# A minibinder for a bacterial peroxiredoxin

The target is a bacterial thioredoxin-dependent peroxiredoxin, an enzyme that reduces peroxides. Its binding site spans helices and neighbouring loops, where exposed aromatic and aliphatic side chains lie among charged ones.

Target sequence: MAIRTGDTACGFELPVRPGETVDVGAHLGTDKVVLLFFPLSFSPVCTDEFCTFRDDWSAYEDLGAKVFGICIDSPFVTAKFAEELGLPFPLLSDMNRDVAREWDVLHDDLFGMRDVAKRSAFVIDASGKVVYDSVSDDPGVQVDFDAIRAALG

Starting minibinder, 68 residues: SEVEMIARIFGASVDDFREALDRLRSEARERGLSLEEVFEVAEELAEELGDSRAAFGAFNYYVYLEEQ

Folding the sequences together gives this model.
């Protein structure tokens, strides 16, 4: 069963860079959490989306949000992408696809590539309940920033 | 071709993407490089090409191909 609005979020721990992990589960039930699944580091749509989050970061910080980006790229690439954009939130490597599969956000076929993450947003409230979800089959359509902020409160 | 489509996904010129990918694959094979060492080549390519999308996009695709 896909994890969607109304469900209890499942925790996970993923690399933020080679040799270092971040435990998202430690934030569930305590903090408001936003999960941003995305297809490919360094692609233009992903770049624009994350730059928008970065540029509006005070609004997310004021809403008490902990934000995590997630894709299947290796930890070398995700760390480099976050560094080059100067992101104030971590990008996590789900190279083994375990998290994206559990949340049911994998493309079967994206331009000939198998099991790449769909562009998705999940907002999880401080009790650990998913209160907003968006899972897109179109990698060219950015998340709805207004909807995410509204779901955060 | 698939390479051309992937280059467009990264917003990279096809020529730069193909050059980067070919170099990553050839150096990895010829020198027996670890993934970390291939990533170091990608960093050199980003500087040489002046194009992070081509270099790191090619590295992304290189990793994908190695998993197949």
């Amino acid at each position: 069963m896909a994890i969607r609005t109304g469900d209890t979020a499942c925790g996970f721990e993923l690399p933020v860079r080679p040799g270092e992990t971040v435990d998202v589960g430690a934030h569930l039930g305590t903090d408001k959490v936003v999960l941003l699944f995305f297809p490919l580091s360094f692609s233009p749509v992903c770049t624009d989306e994350f730059c928008t989050f970065r540029d509006d970061w005070s609004a997310y910080e004021d809403l008490g949000a902990k934000v995590f980006g997630i894709c299947i790229d290796s930890p070398f690439v995700t760390a480099k992408f976050a560094e080059e954009l100067g992101l104030p939130f971590p990008l996590l490597s789900d190279m083994n696809r375990d998290v994206a599969r559990e949340w049911d956000v994998l493309h079967d076929d994206l331009f000939g590539m198998r099991d790449v993450a769909k562009r998705s947003a999940f907002v999880i409230d401080a009790s650990g309940k998913v209160v907003y979800d968006s899972v897109s089959d179109d990698p060219g359509v950015q998340v709805d920033f207004d909807a995410i902020r509204a779901a955060l409160g | 071709s698939e390479v051309e489509m992937i280059a467009r996904i990264f917003g990279a010129s096809v020529d730069d993407f193909r050059e980067a990918l070919d170099r990553l694959r050839s150096e990895a094979r010829e020198r027996g490089l670890s993934l970390e060492e291939v990533f170091e080549v990608a960093e050199e390519l980003a500087e040489e090409l002046g194009d992070s999308r081509a270099a790191f996009g090619a590295f992304n695709y290189y990793v994908y191909l190695e998993e197949q």

All structures and binding effects described here are computed, and none has been measured.

At the start, the binder's helix 1 meets target residues L40, F42, S43, F111 and M113. Helix 3 lies against target F76, V77 and K80, while helix 4 reaches across the site, from target F42 and E84 to R97 and M113. Each variant is made from the best design so far, called the reference, and compared with it.

## Helices 3 and 4 against the target helix

The first variant combines E36I in helix 3 with S52V in helix 4, and it scores far below the starting design. In the reference, binder E36 rests against target F76, while binder S52 touches target F42 and hydrogen-bonds to E84. Valine cannot make that bond, and both new side chains are β-branched, which can be unfavorable in a helix. Either edit could be responsible, as the variant has no reliable modelled placement to inspect. Neither is kept.

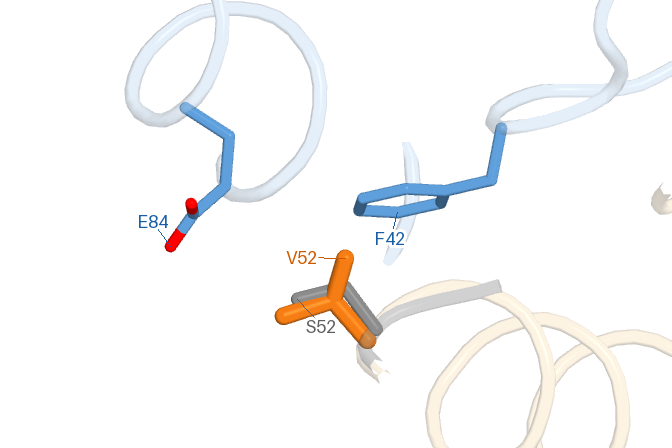
Binder S52V beside target F42 and E84, with the old side chain in gray, the new one in orange and target residues in blue. These views use one predicted model apiece and draw its polar contacts as dashes; the discussion ignores those that don't recur across predictions.

For F39D with R53M, the predicted effect is strongly negative. Binder F39 in helix 3 lies across target F76, V77 and K80, and binder R53 in helix 4 leans on target P44. The variant cannot be placed with confidence. Putting a short, charged aspartate against a largely nonpolar surface is a plausible cause, although R53M may contribute. The starting design remains the reference.

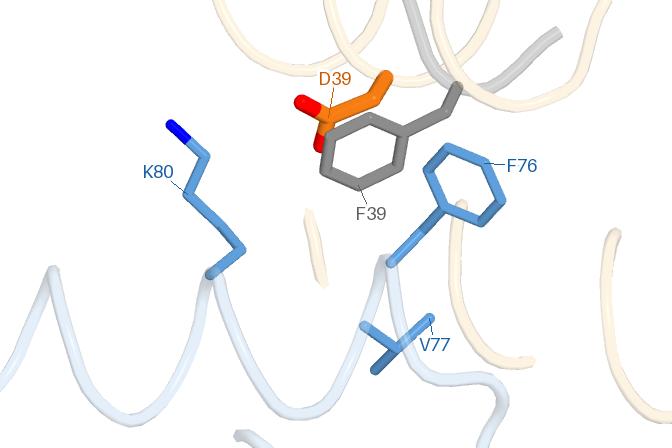
Binder F39D with target F76, V77 and K80.

## Helix 1 and the loop around target F42

F10Y, alone in helix 1, is predicted to improve binding. Tyrosine meets target L40, F42 and S43, just as phenylalanine does. It preserves the aromatic ring and adds a hydroxyl that may suit a partly polar loop, but no new hydrogen bond appears, so the contacts do not explain the gain. F10Y is carried forward.

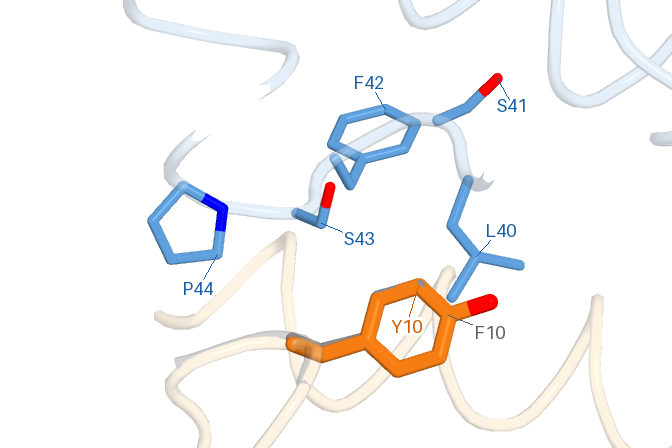
Binder F10Y beside the target segment from L40 to P44.

## Around target E84 and K80

The next variant pairs I6M with S52K and scores above the reference. Binder M6 lies against target M113, as isoleucine did. At binder position 52, lysine replaces serine's hydrogen bond to target E84 with a salt bridge and close side-chain contact. Neither this position nor binder Y10 now touches target F42. The gain could come from the charge pair or from a better fit of the flexible methionine, and both edits are kept.

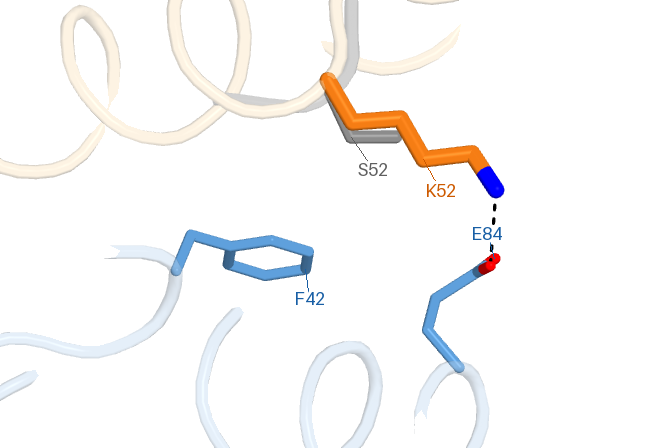
Binder S52K with target F42 and E84.

K52N scores about level with the reference. Asparagine gives up the salt bridge, but it hydrogen-bonds to target E84 and restores contact with F42. The tie suggests that a positive charge is not essential here and that a neutral polar partner for E84 can serve as well. The reference retains K52.

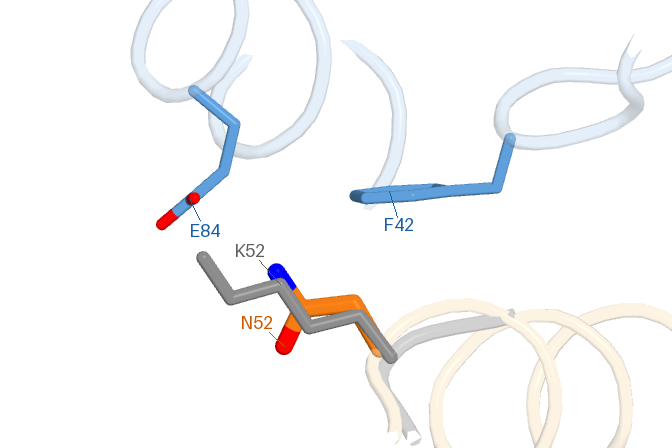
Binder K52N with target F42 and E84.

Together, the helix 3 edits V38A and E43L have a positive predicted effect. Binder position 38 makes no consistent target contact before or after. Binder E43 forms a salt bridge with target K80, whereas leucine only grazes that lysine. Elsewhere, binder L35 gains contacts with target S74 and M95. Alanine and leucine both favor helices, so helix 3 may settle in a way that outweighs the lost salt bridge. Both edits join the reference, with their separate contributions unknown.

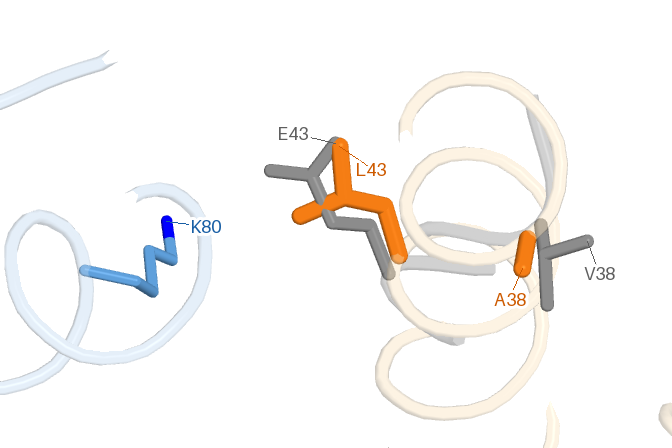
Binder E43L and V38A, shown with target K80.

## The central surface and its neighbouring loops

F56V with N60I, both in helix 4, is predicted to impair binding severely. In the current reference, binder F56 spans target F42, V77 and K80, while binder N60 touches target D73 and V77 and hydrogen-bonds to D73. Valine lacks the reach of the ring, and isoleucine lacks the hydrogen-bonding amide. Either loss could explain why no dependable bound arrangement emerges. The edits are discarded.

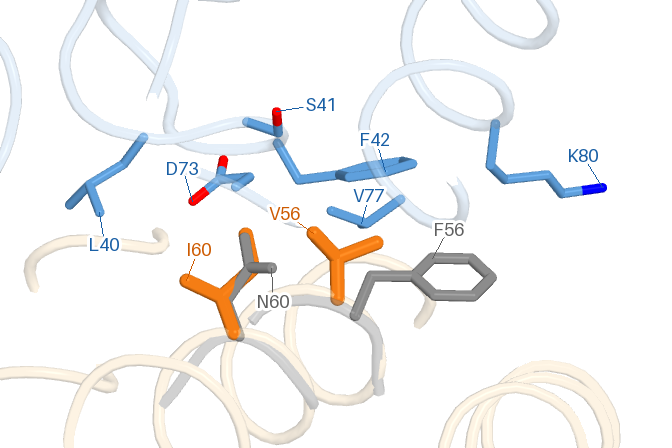
Binder F56V and N60I, laid onto the earlier design's pose, near target F42, D73, V77 and K80.

A variant carrying Y10T and G11N scores far below the reference. Binder Y10 rests on target L40 and S43, and binder G11, in the following loop, just brushes target P44. Threonine offers much less surface than tyrosine, and replacing glycine may restrict the turn out of helix 1. Both explanations are tentative because the variant's position on the target is uncertain. The reference is unchanged.

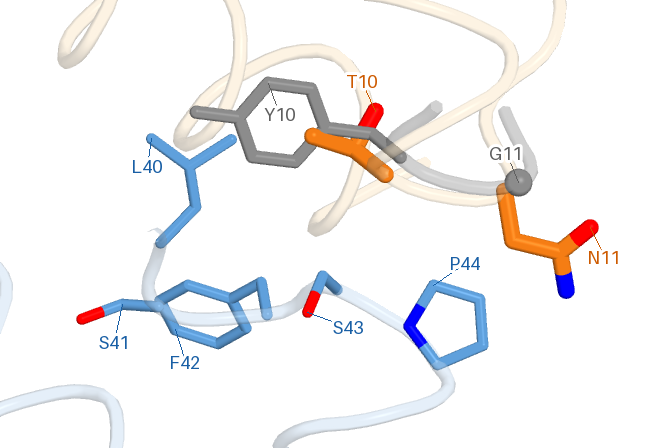
Binder Y10T and G11N beside target residues L40 to P44.

The single edit L35V in helix 3 is predicted to impair binding. Leucine reaches target S74, F76 and M95, but valine retains only F76. Since both side chains are hydrophobic, the difference probably lies in length and shape: valine is shorter and branches closer to the backbone. L35 stays.

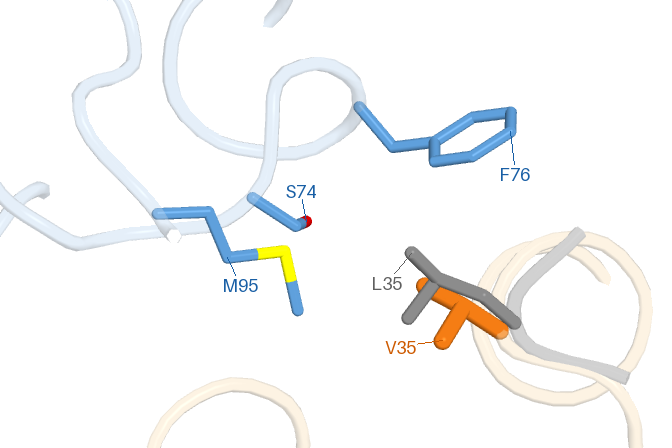
Binder L35V with target S74, F76 and M95.

## The flanks at target F111 and K80

I9W and L43W put tryptophans into helices 1 and 3, and the predicted effect is strongly negative. Binder I9 touches target F111. W9 keeps that contact, extends to target S43, V45 and P139, and hydrogen-bonds to S43. Binder W43 lies against target K80, which leucine hardly reached. Binder M6 also gains target F111, while binder N60 loses its packing against target D73.

These mostly added contacts do not account for so large a decline. The bulky rings may introduce strain, and a broader contact surface need not be a better-fitting one. Neither edit is retained.

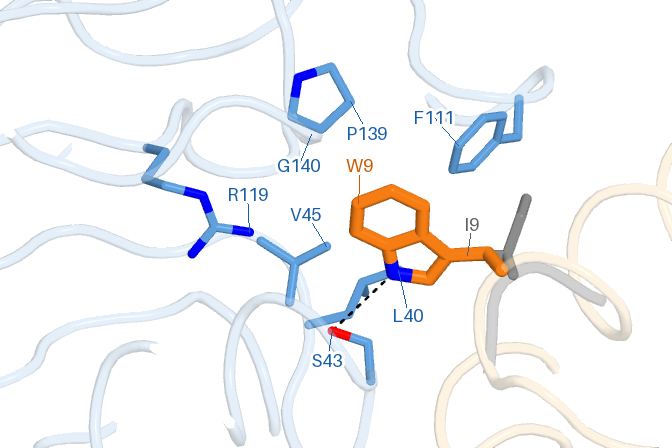
Binder I9W among target residues including S43, V45, F111 and P139.

## The aromatic contacts and the salt bridge to target R97

With F56L and E67D in helix 4, the design scores far below the reference. Leucine keeps contact with target F42 but loses V77 and K80. Binder E67 forms a salt bridge with target R97, whereas aspartate, shorter by a methylene group, only skims R97 and M95. Helix 3 is affected too: binder L35 loses target S74 and M95, and binder F39 loses target V77. Both edits preserve broad chemical character, so lost reach or shape is the likely problem. Both are dropped.

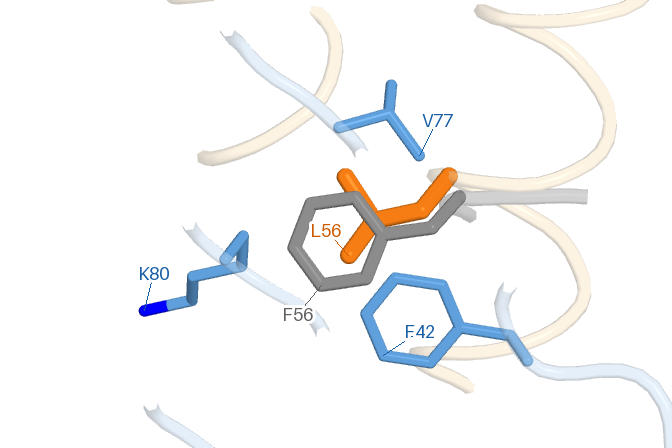
Binder F56L with target F42, V77 and K80.

F39Q by itself is predicted to impair binding greatly. The phenylalanine it replaces covers target F76, V77 and K80, and without it the binder has no well-defined placement. This single edit isolates the importance of position 39. A flexible, polar glutamine presumably cannot substitute for a flat, hydrophobic ring on this surface. F39 is retained.

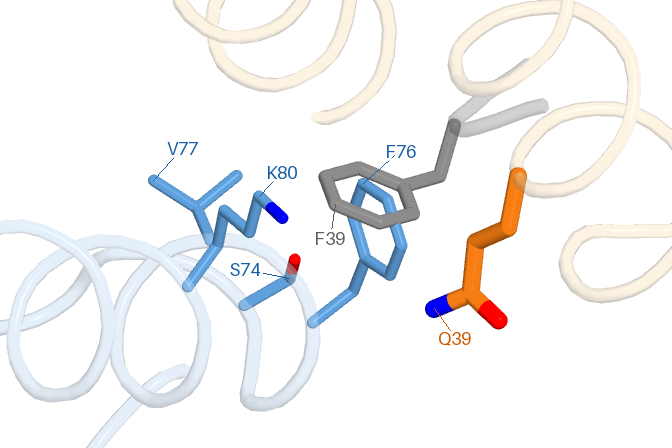
Binder F39Q with target S74, F76, V77 and K80.

The predicted effect of F56E is large and negative. Glutamate still touches target F42, but it loses V77 and K80 and brings a negative charge close to target E84. Binder L35 again loses target S74 and M95, and binder F39 loses target V77. Along helix 4, binder F59 gains target F76, binder V63 gains target V77, and binder N60 hydrogen-bonds to the backbone of target S41. The interface appears to shift without the ring, and charge repulsion may add to the cost. The edit is not adopted.

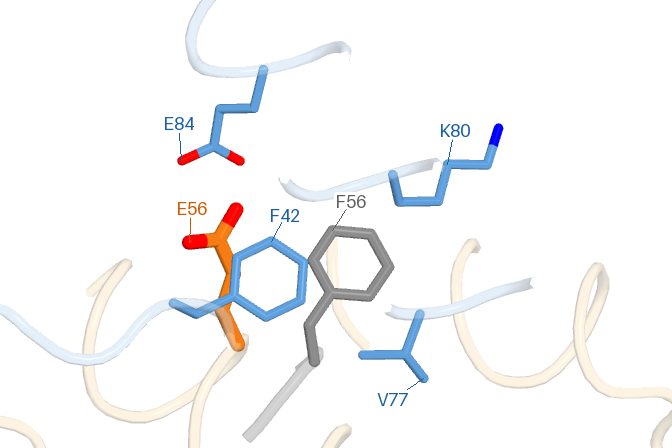
Binder F56E with target F42, V77, K80 and E84.

Y10I combined with E67D scores far below the reference. Where tyrosine sits against target L40 and S43, isoleucine makes only glancing contact with F42, S43 and P44. Binder D67 again fails to form the salt bridge to target R97. Binder M6 picks up target L40, but binder L35 loses target S74 and binder R53 loses target P44. The missing ring, the missing charge pair or both may be responsible. The reference stands.

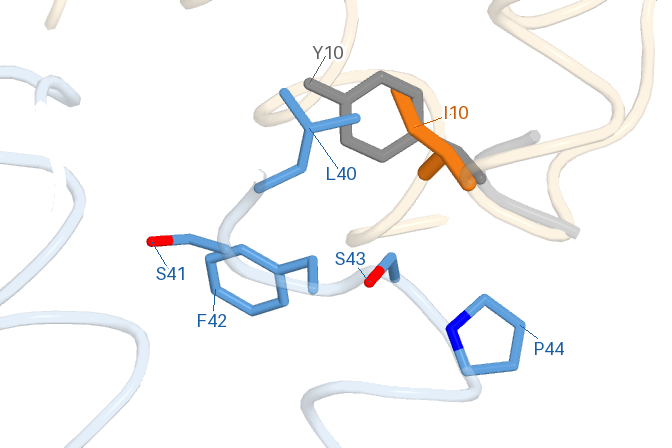
Binder Y10I beside target residues L40 to P44.

F56Q is predicted to impair binding sharply. Glutamine touches target F42 and hydrogen-bonds to E84, but it gives up V77 and K80, and the gains and losses elsewhere match those of F56E. Because glutamine is neutral, repulsion cannot be the general explanation at this position. Leucine, glutamate and glutamine all lose the same target contacts, which suggests that the phenylalanine ring both fills this space and helps keep helix 3 seated. F56 remains.

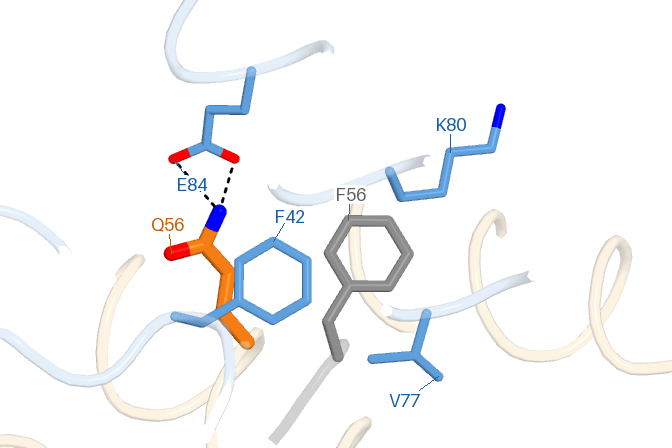
Binder F56Q with target F42, V77, K80 and E84.

Pairing F39Q with E67D has a strongly negative predicted effect. The edits remove the ring that covers target F76, V77 and K80 and shorten the partner of target R97, and the resulting complex is too uncertain to interpret. F39Q alone already causes a large decline, so this variant says little about E67D. Neither edit is carried forward.

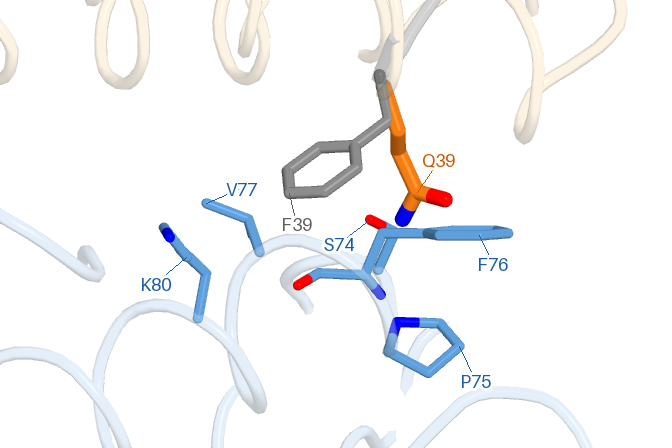
Binder F39Q, laid onto the earlier design's pose, near target F76, V77 and K80.

## The complete interface

The best design carries I6M, F10Y, V38A, E43L and S52K. It scores far above the starting design, and its interface is predicted with confidence.

Final sequence: SEVEMMARIYGASVDDFREALDRLRSEARERGLSLEEAFEVALELAEELGDKRAAFGAFNYYVYLEEQ

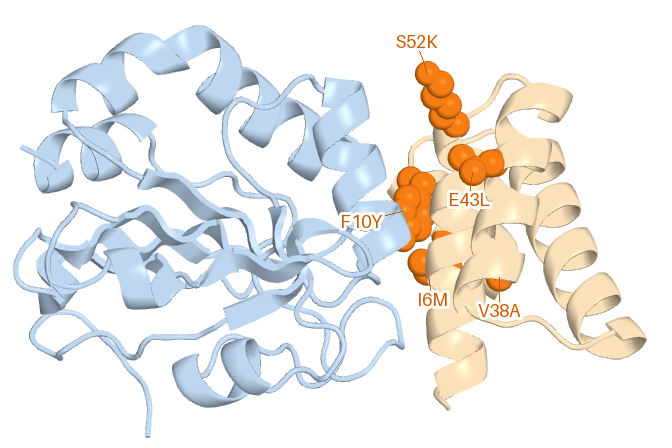
The final complex, with the target in pale blue, the binder in pale orange and side chains that differ from the start as orange spheres.

## What the target wants from a binder

The predictions most clearly favor phenylalanine at binder positions 39 and 56, covering the surface formed by target F42, F76, V77 and K80. Beside them, leucine is preferred to valine at binder position 35, where it reaches target S74 and M95. In helix 1, tyrosine is the favored residue at position 10, against target L40 and S43, while binder M6 and I9 supply nonpolar partners for target M113 and F111.

Around this core, the favored designs offer lysine or asparagine at position 52 to target E84. They also keep binder N60 beside target D73 and binder E67 beside target R97, although neither position is edited alone. The salt bridge from binder position 43 to target K80 appears dispensable, at least when E43L accompanies V38A.

The predictions argue against polar or charged replacements for F39 and F56, and against shortening L35. Less certainly, because the evidence comes from paired edits, they also disfavor smaller aliphatic residues at position 56, β-branched residues at position 10, and tryptophans at positions 9 and 43 together.